# Antibody Fv variants against glycine cleavage system H protein

Target, glycine cleavage system H protein: MLAPPRTHEHSGATMPSPSTCRYTDSHEWFLPEGDTVKVGITQFAANELTDITFVGMKPAGTAVSSGSSLGEVESVKTTSDIYSVLAGTIVEINAAAANDPSLLNSDPFGKGWLVKLKVSDTTALTRLMDSATYDAKHPVD

Starting Fv: VH: QITLKESGPTLVKPTQTLTLTCTFSGFSLSTDDVTISWIRQPPGKALEWLASIDQYDNKSYNPSLKSRLTVTKDTSKNQVVLTMTNMDPVDTATYYCARHDEKVLGYWGQGTLVTVSS VL: DIQMTQSPSSLSTSVGDRVTITCRASQDISKKLAWYQQKPGKAPKLLIYDATNLYSGVASRFSGSGSGTDFTFTISSLQPEDVATYFCQQYMKLPWTFGQGTKLEIK

Co-folded model of the target and the binder:
Amino acid sequence: MLAPPRTHEHSGATMPSPSTCRYTDSHEWFLPEGDTVKVGITQFAANELTDITFVGMKPAGTAVSSGSSLGEVESVKTTSDIYSVLAGTIVEINAAAANDPSLLNSDPFGKGWLVKLKVSDTTALTRLMDSATYDAKHPVD
Amino acid sequence: QITLKESGPTLVKPTQTLTLTCTFSGFSLSTDDVTISWIRQPPGKALEWLASIDQYDNKSYNPSLKSRLTVTKDTSKNQVVLTMTNMDPVDTATYYCARHDEKVLGYWGQGTLVTVSS
Amino acid sequence: DIQMTQSPSSLSTSVGDRVTITCRASQDISKKLAWYQQKPGKAPKLLIYDATNLYSGVASRFSGSGSGTDFTFTISSLQPEDVATYFCQQYMKLPWTFGQGTKLEIK
């Protein structure tokens, strides 16, 4: 199975959404890493927001319910909440993204991650979209 | 009015297990998105976070103490319980429970001093 | 773990003086820093969150500044009731970690 072809005209990356992540219709990605789940926004979401200028995540130690906001991002166009489909606790926030929100545009799946969650029930991940399903619904043009 | 209160023994012998209860009022874990945390303060020293628990049973422990700590809750009684095994004189401290939400630790109990001595 | 280092360890000054306390984080915590006041025998009281925001009911003579690794807490005009120990806490990453405190006295 090969990754789709890439274009290189845009600095915000043209790679397919990573197959190691799970995806939501509100454009969050969730990546299990050991006993935590890393969360961010997709390239599609970053492109729709355009220039992201502010990232404000809730504190480490914050409990979130399924469907609750983890925090917000602001762009030149609008402000958008970042939702968690997983109930859990924020255990770490990305300082680099808070200091340089443009990382969400340029490297949304890498340096642009937002929070790490500790979750008690990871089986909810199995109900989320895989990358192929997500990319088919939300093509990056 | 939001209140939290710690209860339990004030004197524990080395190697024994400490059990502390936090009883709170003015909010509920079953209907609010908040976390109850245990923090201790040895006399004259810095505060140390121990453990946290929320309404979804998400538990977090200080890694340096994880093998000795258990936190549980009884939502119907508005109580959270901390258990700490194999107590040692260096564990002598005031133990606090506190409520955490988006403004960090805005509500604290009065604390209870636990002395570990033979 | 993120270490929090405060300076000075203690401070003695006069009523009406400006007080400045610093807190340094061992790694970047952005603005995820709180300041607490603790009087002898009492629980800590939250004064400032997110480095600069006054908590509800806190007097305006208290302020905070900084981002990244270097943070400052200021009392613009010391009052007698401000005798306490002050400390910082980071909430960028668990475990939460606290500064060792600065004991403030009136000479």

The site spans two stretches of target strand and loop, Met57 to Ser65 and Ala87 to Asn94, flanked by a helix carrying Ala95 and Asn99 and by the segment from Lys118 to Ser120. Numbering is sequential along each chain and follows no antibody convention. Every structure and binding outcome here is computed, and none comes from experiment. Each variant is made from and compared with the incumbent, the best design so far.

## 1. Heavy-chain Y56R + N58E

Heavy-chain Tyr56 lies against target Val64, Ser65 and Ala87 and hydrogen-bonds to Ser65, while heavy-chain Asn58 touches target Gly88 and hydrogen-bonds to Ser120. With both replaced, predicted affinity is far lower, and the starting design is retained. The variant has no reliable pose. Charged groups may suit this patch poorly, but the two effects cannot be separated.

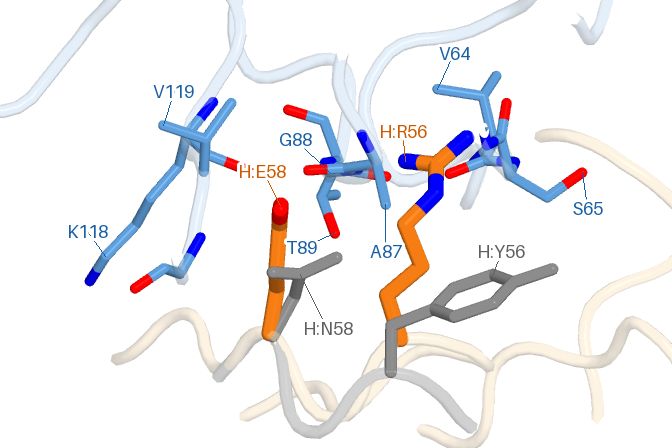
Heavy-chain Y56R + N58E overlaid on the incumbent's pose near target Val64, Ser65 and Ser120, with old side chains gray, new ones orange and target residues blue. These views use one predicted model apiece and draw its polar contacts as dashes; a bond that most other predictions lack is treated as absent in the text.

## 2. Heavy-chain H100Q + light-chain K93F

Heavy-chain His100 rests on target Gly61 and hydrogen-bonds to its backbone, and light-chain Lys93 lies against target Glu92. The modelled interaction gets much weaker, so neither mutation is kept. No convincing complex forms, perhaps because a ring is lost over the glycine, a positive charge beside the glutamate, or both.

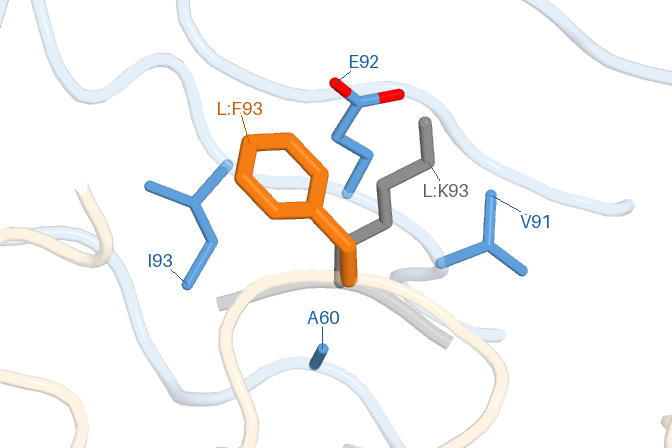
Light-chain K93F overlaid on the incumbent's pose near target Val91, Glu92 and Ile93.

## 3. Light-chain L94T

Light-chain Leu94 meets target Val91 through both packing and a backbone-to-backbone hydrogen bond. The variant is expected to be a far weaker binder and is dropped. Its placement on the target is uncertain. Smaller, polar threonine could make the same backbone bond, which suggests that leucine's hydrophobic bulk supports this pairing.

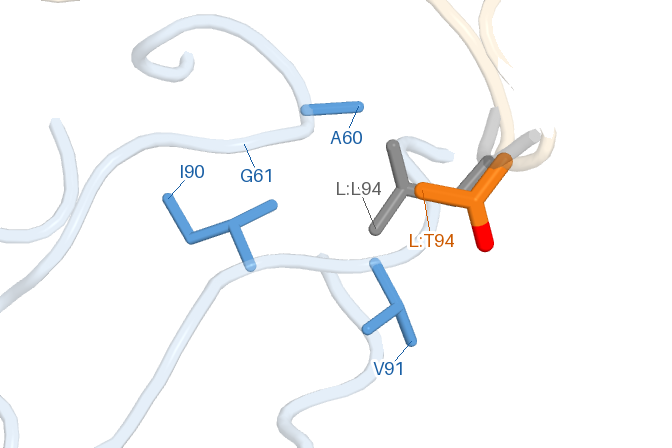
Light-chain L94T overlaid on the incumbent's pose near target Ile90 and Val91.

## 4. Heavy-chain D54W + light-chain K93H

Heavy-chain Asp54 touches target Ala63, and light-chain Lys93 touches target Glu92. Predicted affinity is much lower, and the incumbent stands. There is no dependable pose to inspect. Tryptophan may be too large for the space, or the mostly neutral histidine may be a poor substitute for lysine.

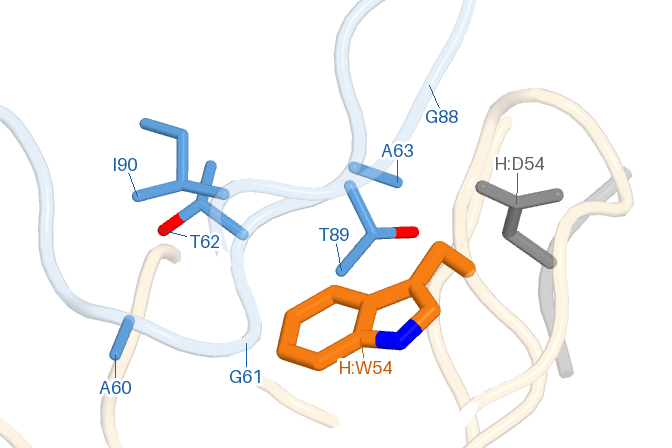
Heavy-chain D54W overlaid on the incumbent's pose near target Ala63, Gly88 and Thr89.

## 5. Heavy-chain S60L

Heavy-chain Ser60 only grazes target Thr89 and Lys118. The modelled interaction gets stronger, and this variant becomes the incumbent. Leucine reaches target Thr89, Val91 and Lys118, probably burying nonpolar surface that serine leaves open. Elsewhere, heavy-chain Asn58 loses contact with target Gly88, and a close approach of like charges between heavy-chain Lys66 and target Lys118 disappears.

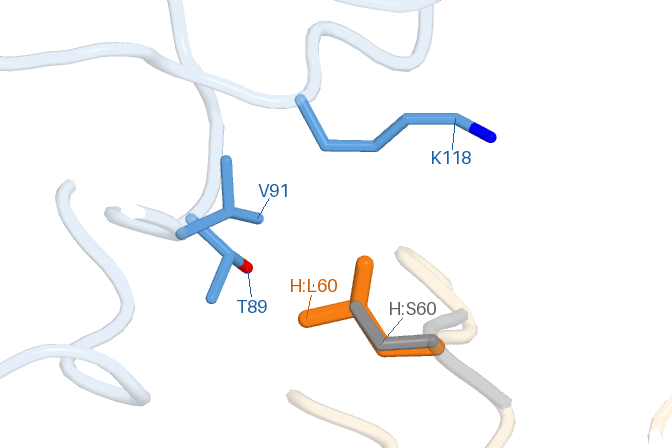
Heavy-chain S60L with target Thr89, Val91 and Lys118.

## 6. Heavy-chain N58L

In the incumbent, heavy-chain Asn58 hydrogen-bonds to both the backbone and side chain of target Ser120. Leucine gives a far lower predicted affinity and is not carried forward. The Fv cannot be placed with confidence. Leucine's side chain cannot make those bonds, and its shape may prevent it from packing well enough to compensate.

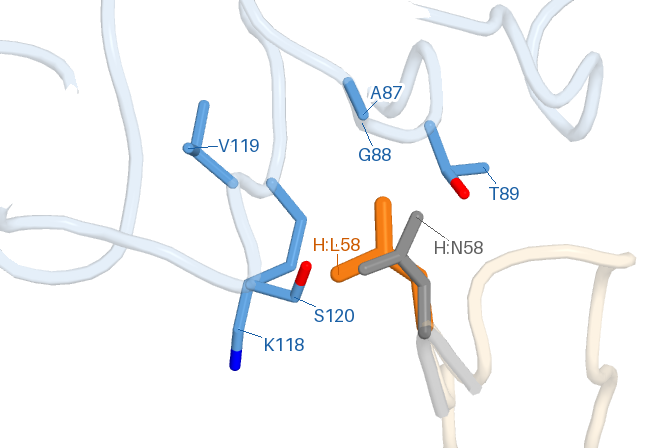
Heavy-chain N58L overlaid on the incumbent's pose near target Gly88, Lys118 and Ser120.

## 7. Heavy-chain H100F

Heavy-chain His100 now covers target Pro59, Gly61 and Thr62. The variant is expected to be a stronger binder and replaces the incumbent. Phenylalanine covers the same residues, although heavy-chain Thr35 loses its hydrogen bond to the target Gly61 backbone. The contacts alone do not explain the gain, but a less polar ring may be easier to bury here.

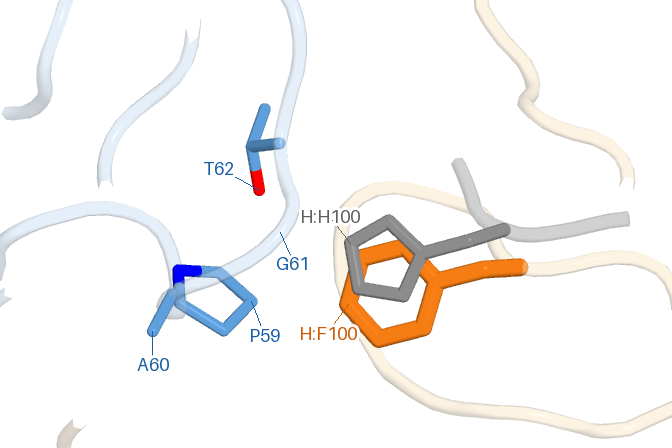
Heavy-chain H100F with target Pro59, Gly61 and Thr62.

## 8. Heavy-chain N58V + light-chain S30L

Heavy-chain Asn58 sits against target Gly88 in the current model, while light-chain Ser30 skims Ala98 and Asn99 on the target helix. Predicted affinity is higher, and both mutations are kept. The valine contacts target Lys118 and Ser120, the leucine rests on target Ala95 and Ala98, and light-chain Lys32 gains contact with target Pro59. Added nonpolar packing is a plausible cause, though neither mutation can be credited alone.

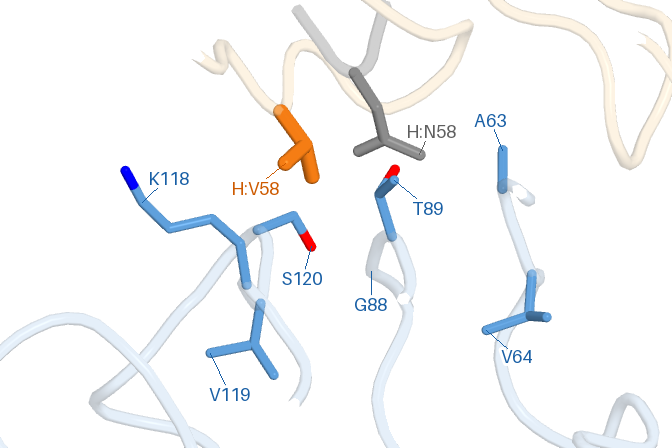
Heavy-chain N58V with target Gly88, Lys118 and Ser120.

## 9. Heavy-chain Y56F

Heavy-chain Tyr56 lies on target Ser65 and Ala87. Without its hydroxyl, the modelled interaction is about as strong, and tyrosine stays. Phenylalanine keeps those contacts and adds target Val64. Heavy-chain Asp33 gains a hydrogen bond to target Ser65, while the heavy-chain Glu102 backbone loses one to target Thr62. The ring appears sufficient at this position.

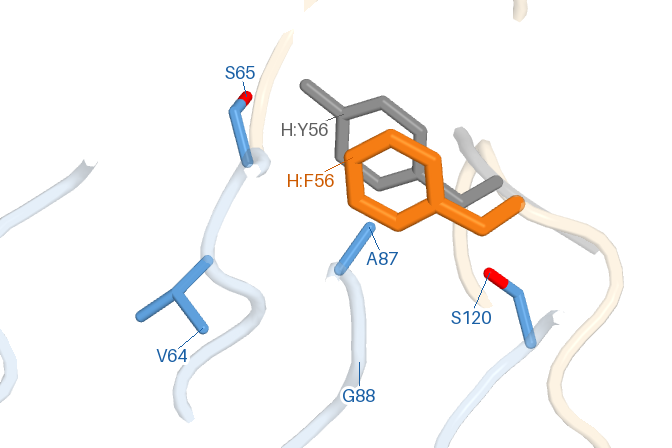
Heavy-chain Y56F with target Val64, Ser65 and Ala87.

## 10. Heavy-chain K103A + light-chain Y91A

Heavy-chain Lys103 and light-chain Tyr91 both touch target Pro59, and the tyrosine also forms a backbone-to-backbone hydrogen bond with target Ala60. Predicted affinity is essentially unchanged, leaving the incumbent in place. Heavy-chain Ala103 still reaches the proline, whereas light-chain Ala91 keeps only the backbone bond. Neither long side chain seems essential.

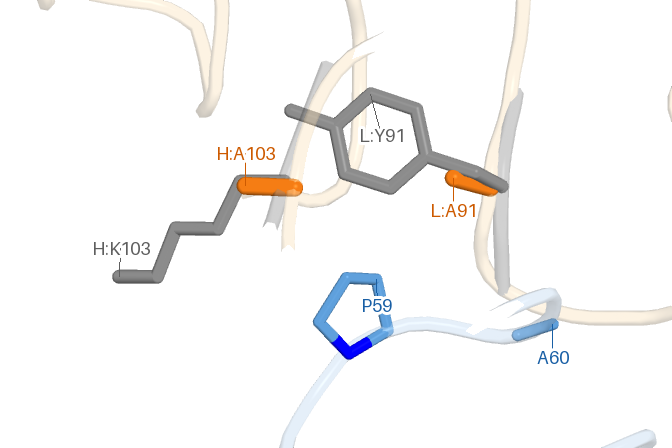
Heavy-chain K103A + light-chain Y91A with target Pro59 and Ala60.

## 11. Heavy-chain D54M

Heavy-chain Asp54 touches target Ala63 and now hydrogen-bonds to target Thr89. The variant is expected to bind about equally well and is not adopted. Methionine gives up that bond but contacts target Ala63 and Gly88, while heavy-chain Asp33 gains packing against target Val64 and a hydrogen bond to Ser65. These changes may roughly cancel.

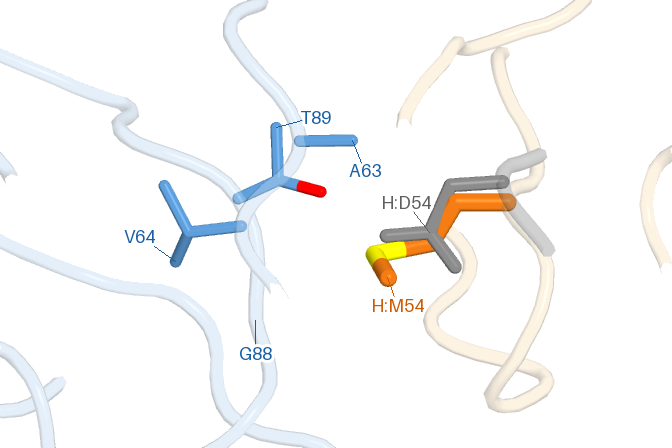
Heavy-chain D54M with target Ala63, Gly88 and Thr89.

## 12. Light-chain L30Y + K93F

Light-chain Leu30 covers target Ala95 and Ala98, and light-chain Lys93 lies beside target Glu92. The modelled interaction gets far weaker, and the incumbent remains. Tyrosine keeps only the Ala98 contact, while phenylalanine still touches Glu92. The heavy-chain Glu102 backbone loses its bond to target Thr62, and light-chain Lys32 leaves target Pro59. Every variant replacing light-chain Lys93 fares much worse, suggesting that its charge matters, although none changes it alone.

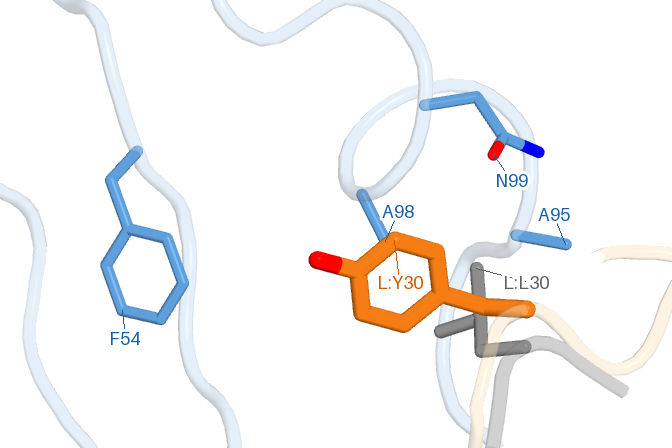
Light-chain L30Y with target Ala95, Ala98 and Asn99.

## 13. Heavy-chain D54L + light-chain D28Q

Heavy-chain Asp54 contacts target Ala63 and hydrogen-bonds to Thr89, and light-chain Asp28 contacts target Ala95 and hydrogen-bonds to Asn99. Predicted affinity is lower, so the pair is set aside. Both packing contacts survive, but both hydrogen bonds vanish, as does one from the heavy-chain Lys59 backbone to target Lys118. Since methionine is tolerated at heavy-chain position 54, leucine's branching or the light-chain mutation may be responsible.

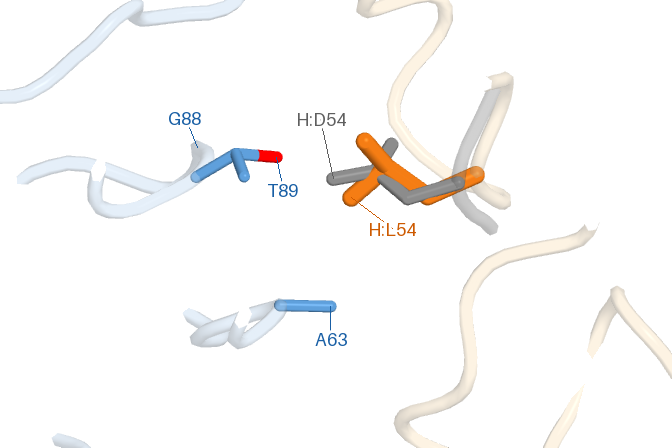
Heavy-chain D54L with target Ala63, Gly88 and Thr89.

## 14. Heavy-chain Q55L

Heavy-chain Gln55 makes only glancing contact with target Ala63. The modelled interaction stays about the same, and glutamine is retained. Leucine finds no persistent partner on the target, although heavy-chain Leu60 regains contact with target Val91. The position is probably peripheral.

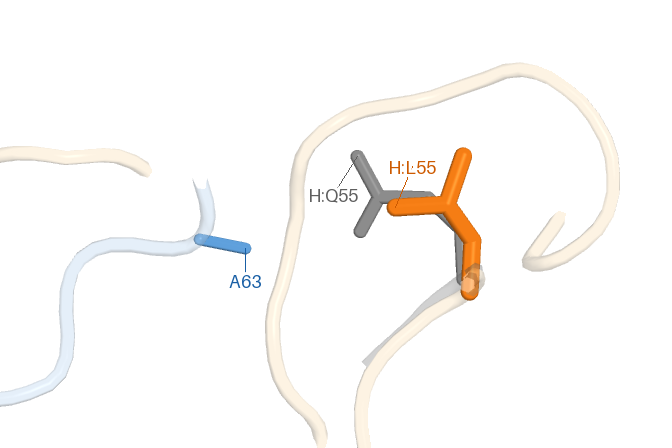
Heavy-chain Q55L with target Ala63.

## The final design and what the predictions favor

The best design overall is variant 8, carrying heavy-chain N58V + S60L + H100F and light-chain S30L. Its interface is confidently modelled, and it is expected to be a far stronger binder than the starting Fv.

Final Fv: VH: QITLKESGPTLVKPTQTLTLTCTFSGFSLSTDDVTISWIRQPPGKALEWLASIDQYDVKLYNPSLKSRLTVTKDTSKNQVVLTMTNMDPVDTATYYCARFDEKVLGYWGQGTLVTVSS VL: DIQMTQSPSSLSTSVGDRVTITCRASQDILKKLAWYQQKPGKAPKLLIYDATNLYSGVASRFSGSGSGTDFTFTISSLQPEDVATYFCQQYMKLPWTFGQGTKLEIK

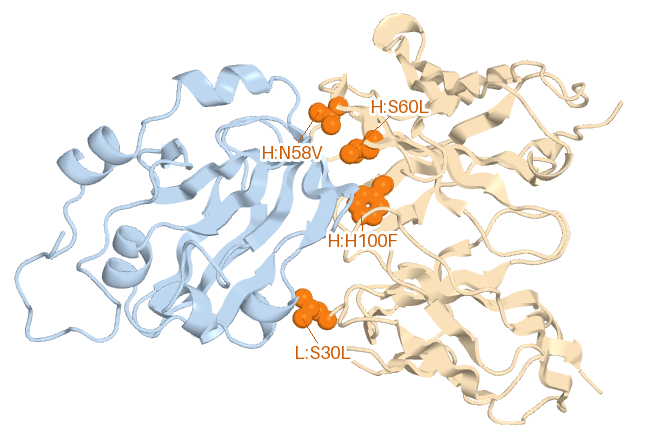
The final complex, with the target pale blue, the Fv pale orange and side chains that differ from the start as orange spheres.

The predictions favor backbone pairing surrounded by nonpolar packing. Light-chain residues 91, 92 and 94 hydrogen-bond to the target backbone at Ala60, Ile93 and Val91, with leucine strongly preferred over threonine at 94. In the heavy chain, leucine is favored at 60, against target Thr89 and Lys118, and phenylalanine at 100, over target Pro59 to Thr62. Heavy-chain Val58 and light-chain Leu30 are favored as a pair, and either tyrosine or phenylalanine serves at heavy-chain 56.

Paired mutations suggest, less firmly, keeping light-chain Lys93 beside target Glu92 and light-chain Asp28 beside target Asn99. Hydrophobicity alone is not enough, since leucine at heavy-chain 58 is strongly disfavored. Charged residues at heavy-chain 56 and 58, tryptophan or leucine at heavy-chain 54 and tyrosine at light-chain 30 also warrant caution, as each appears only in a double mutant with lower predicted affinity.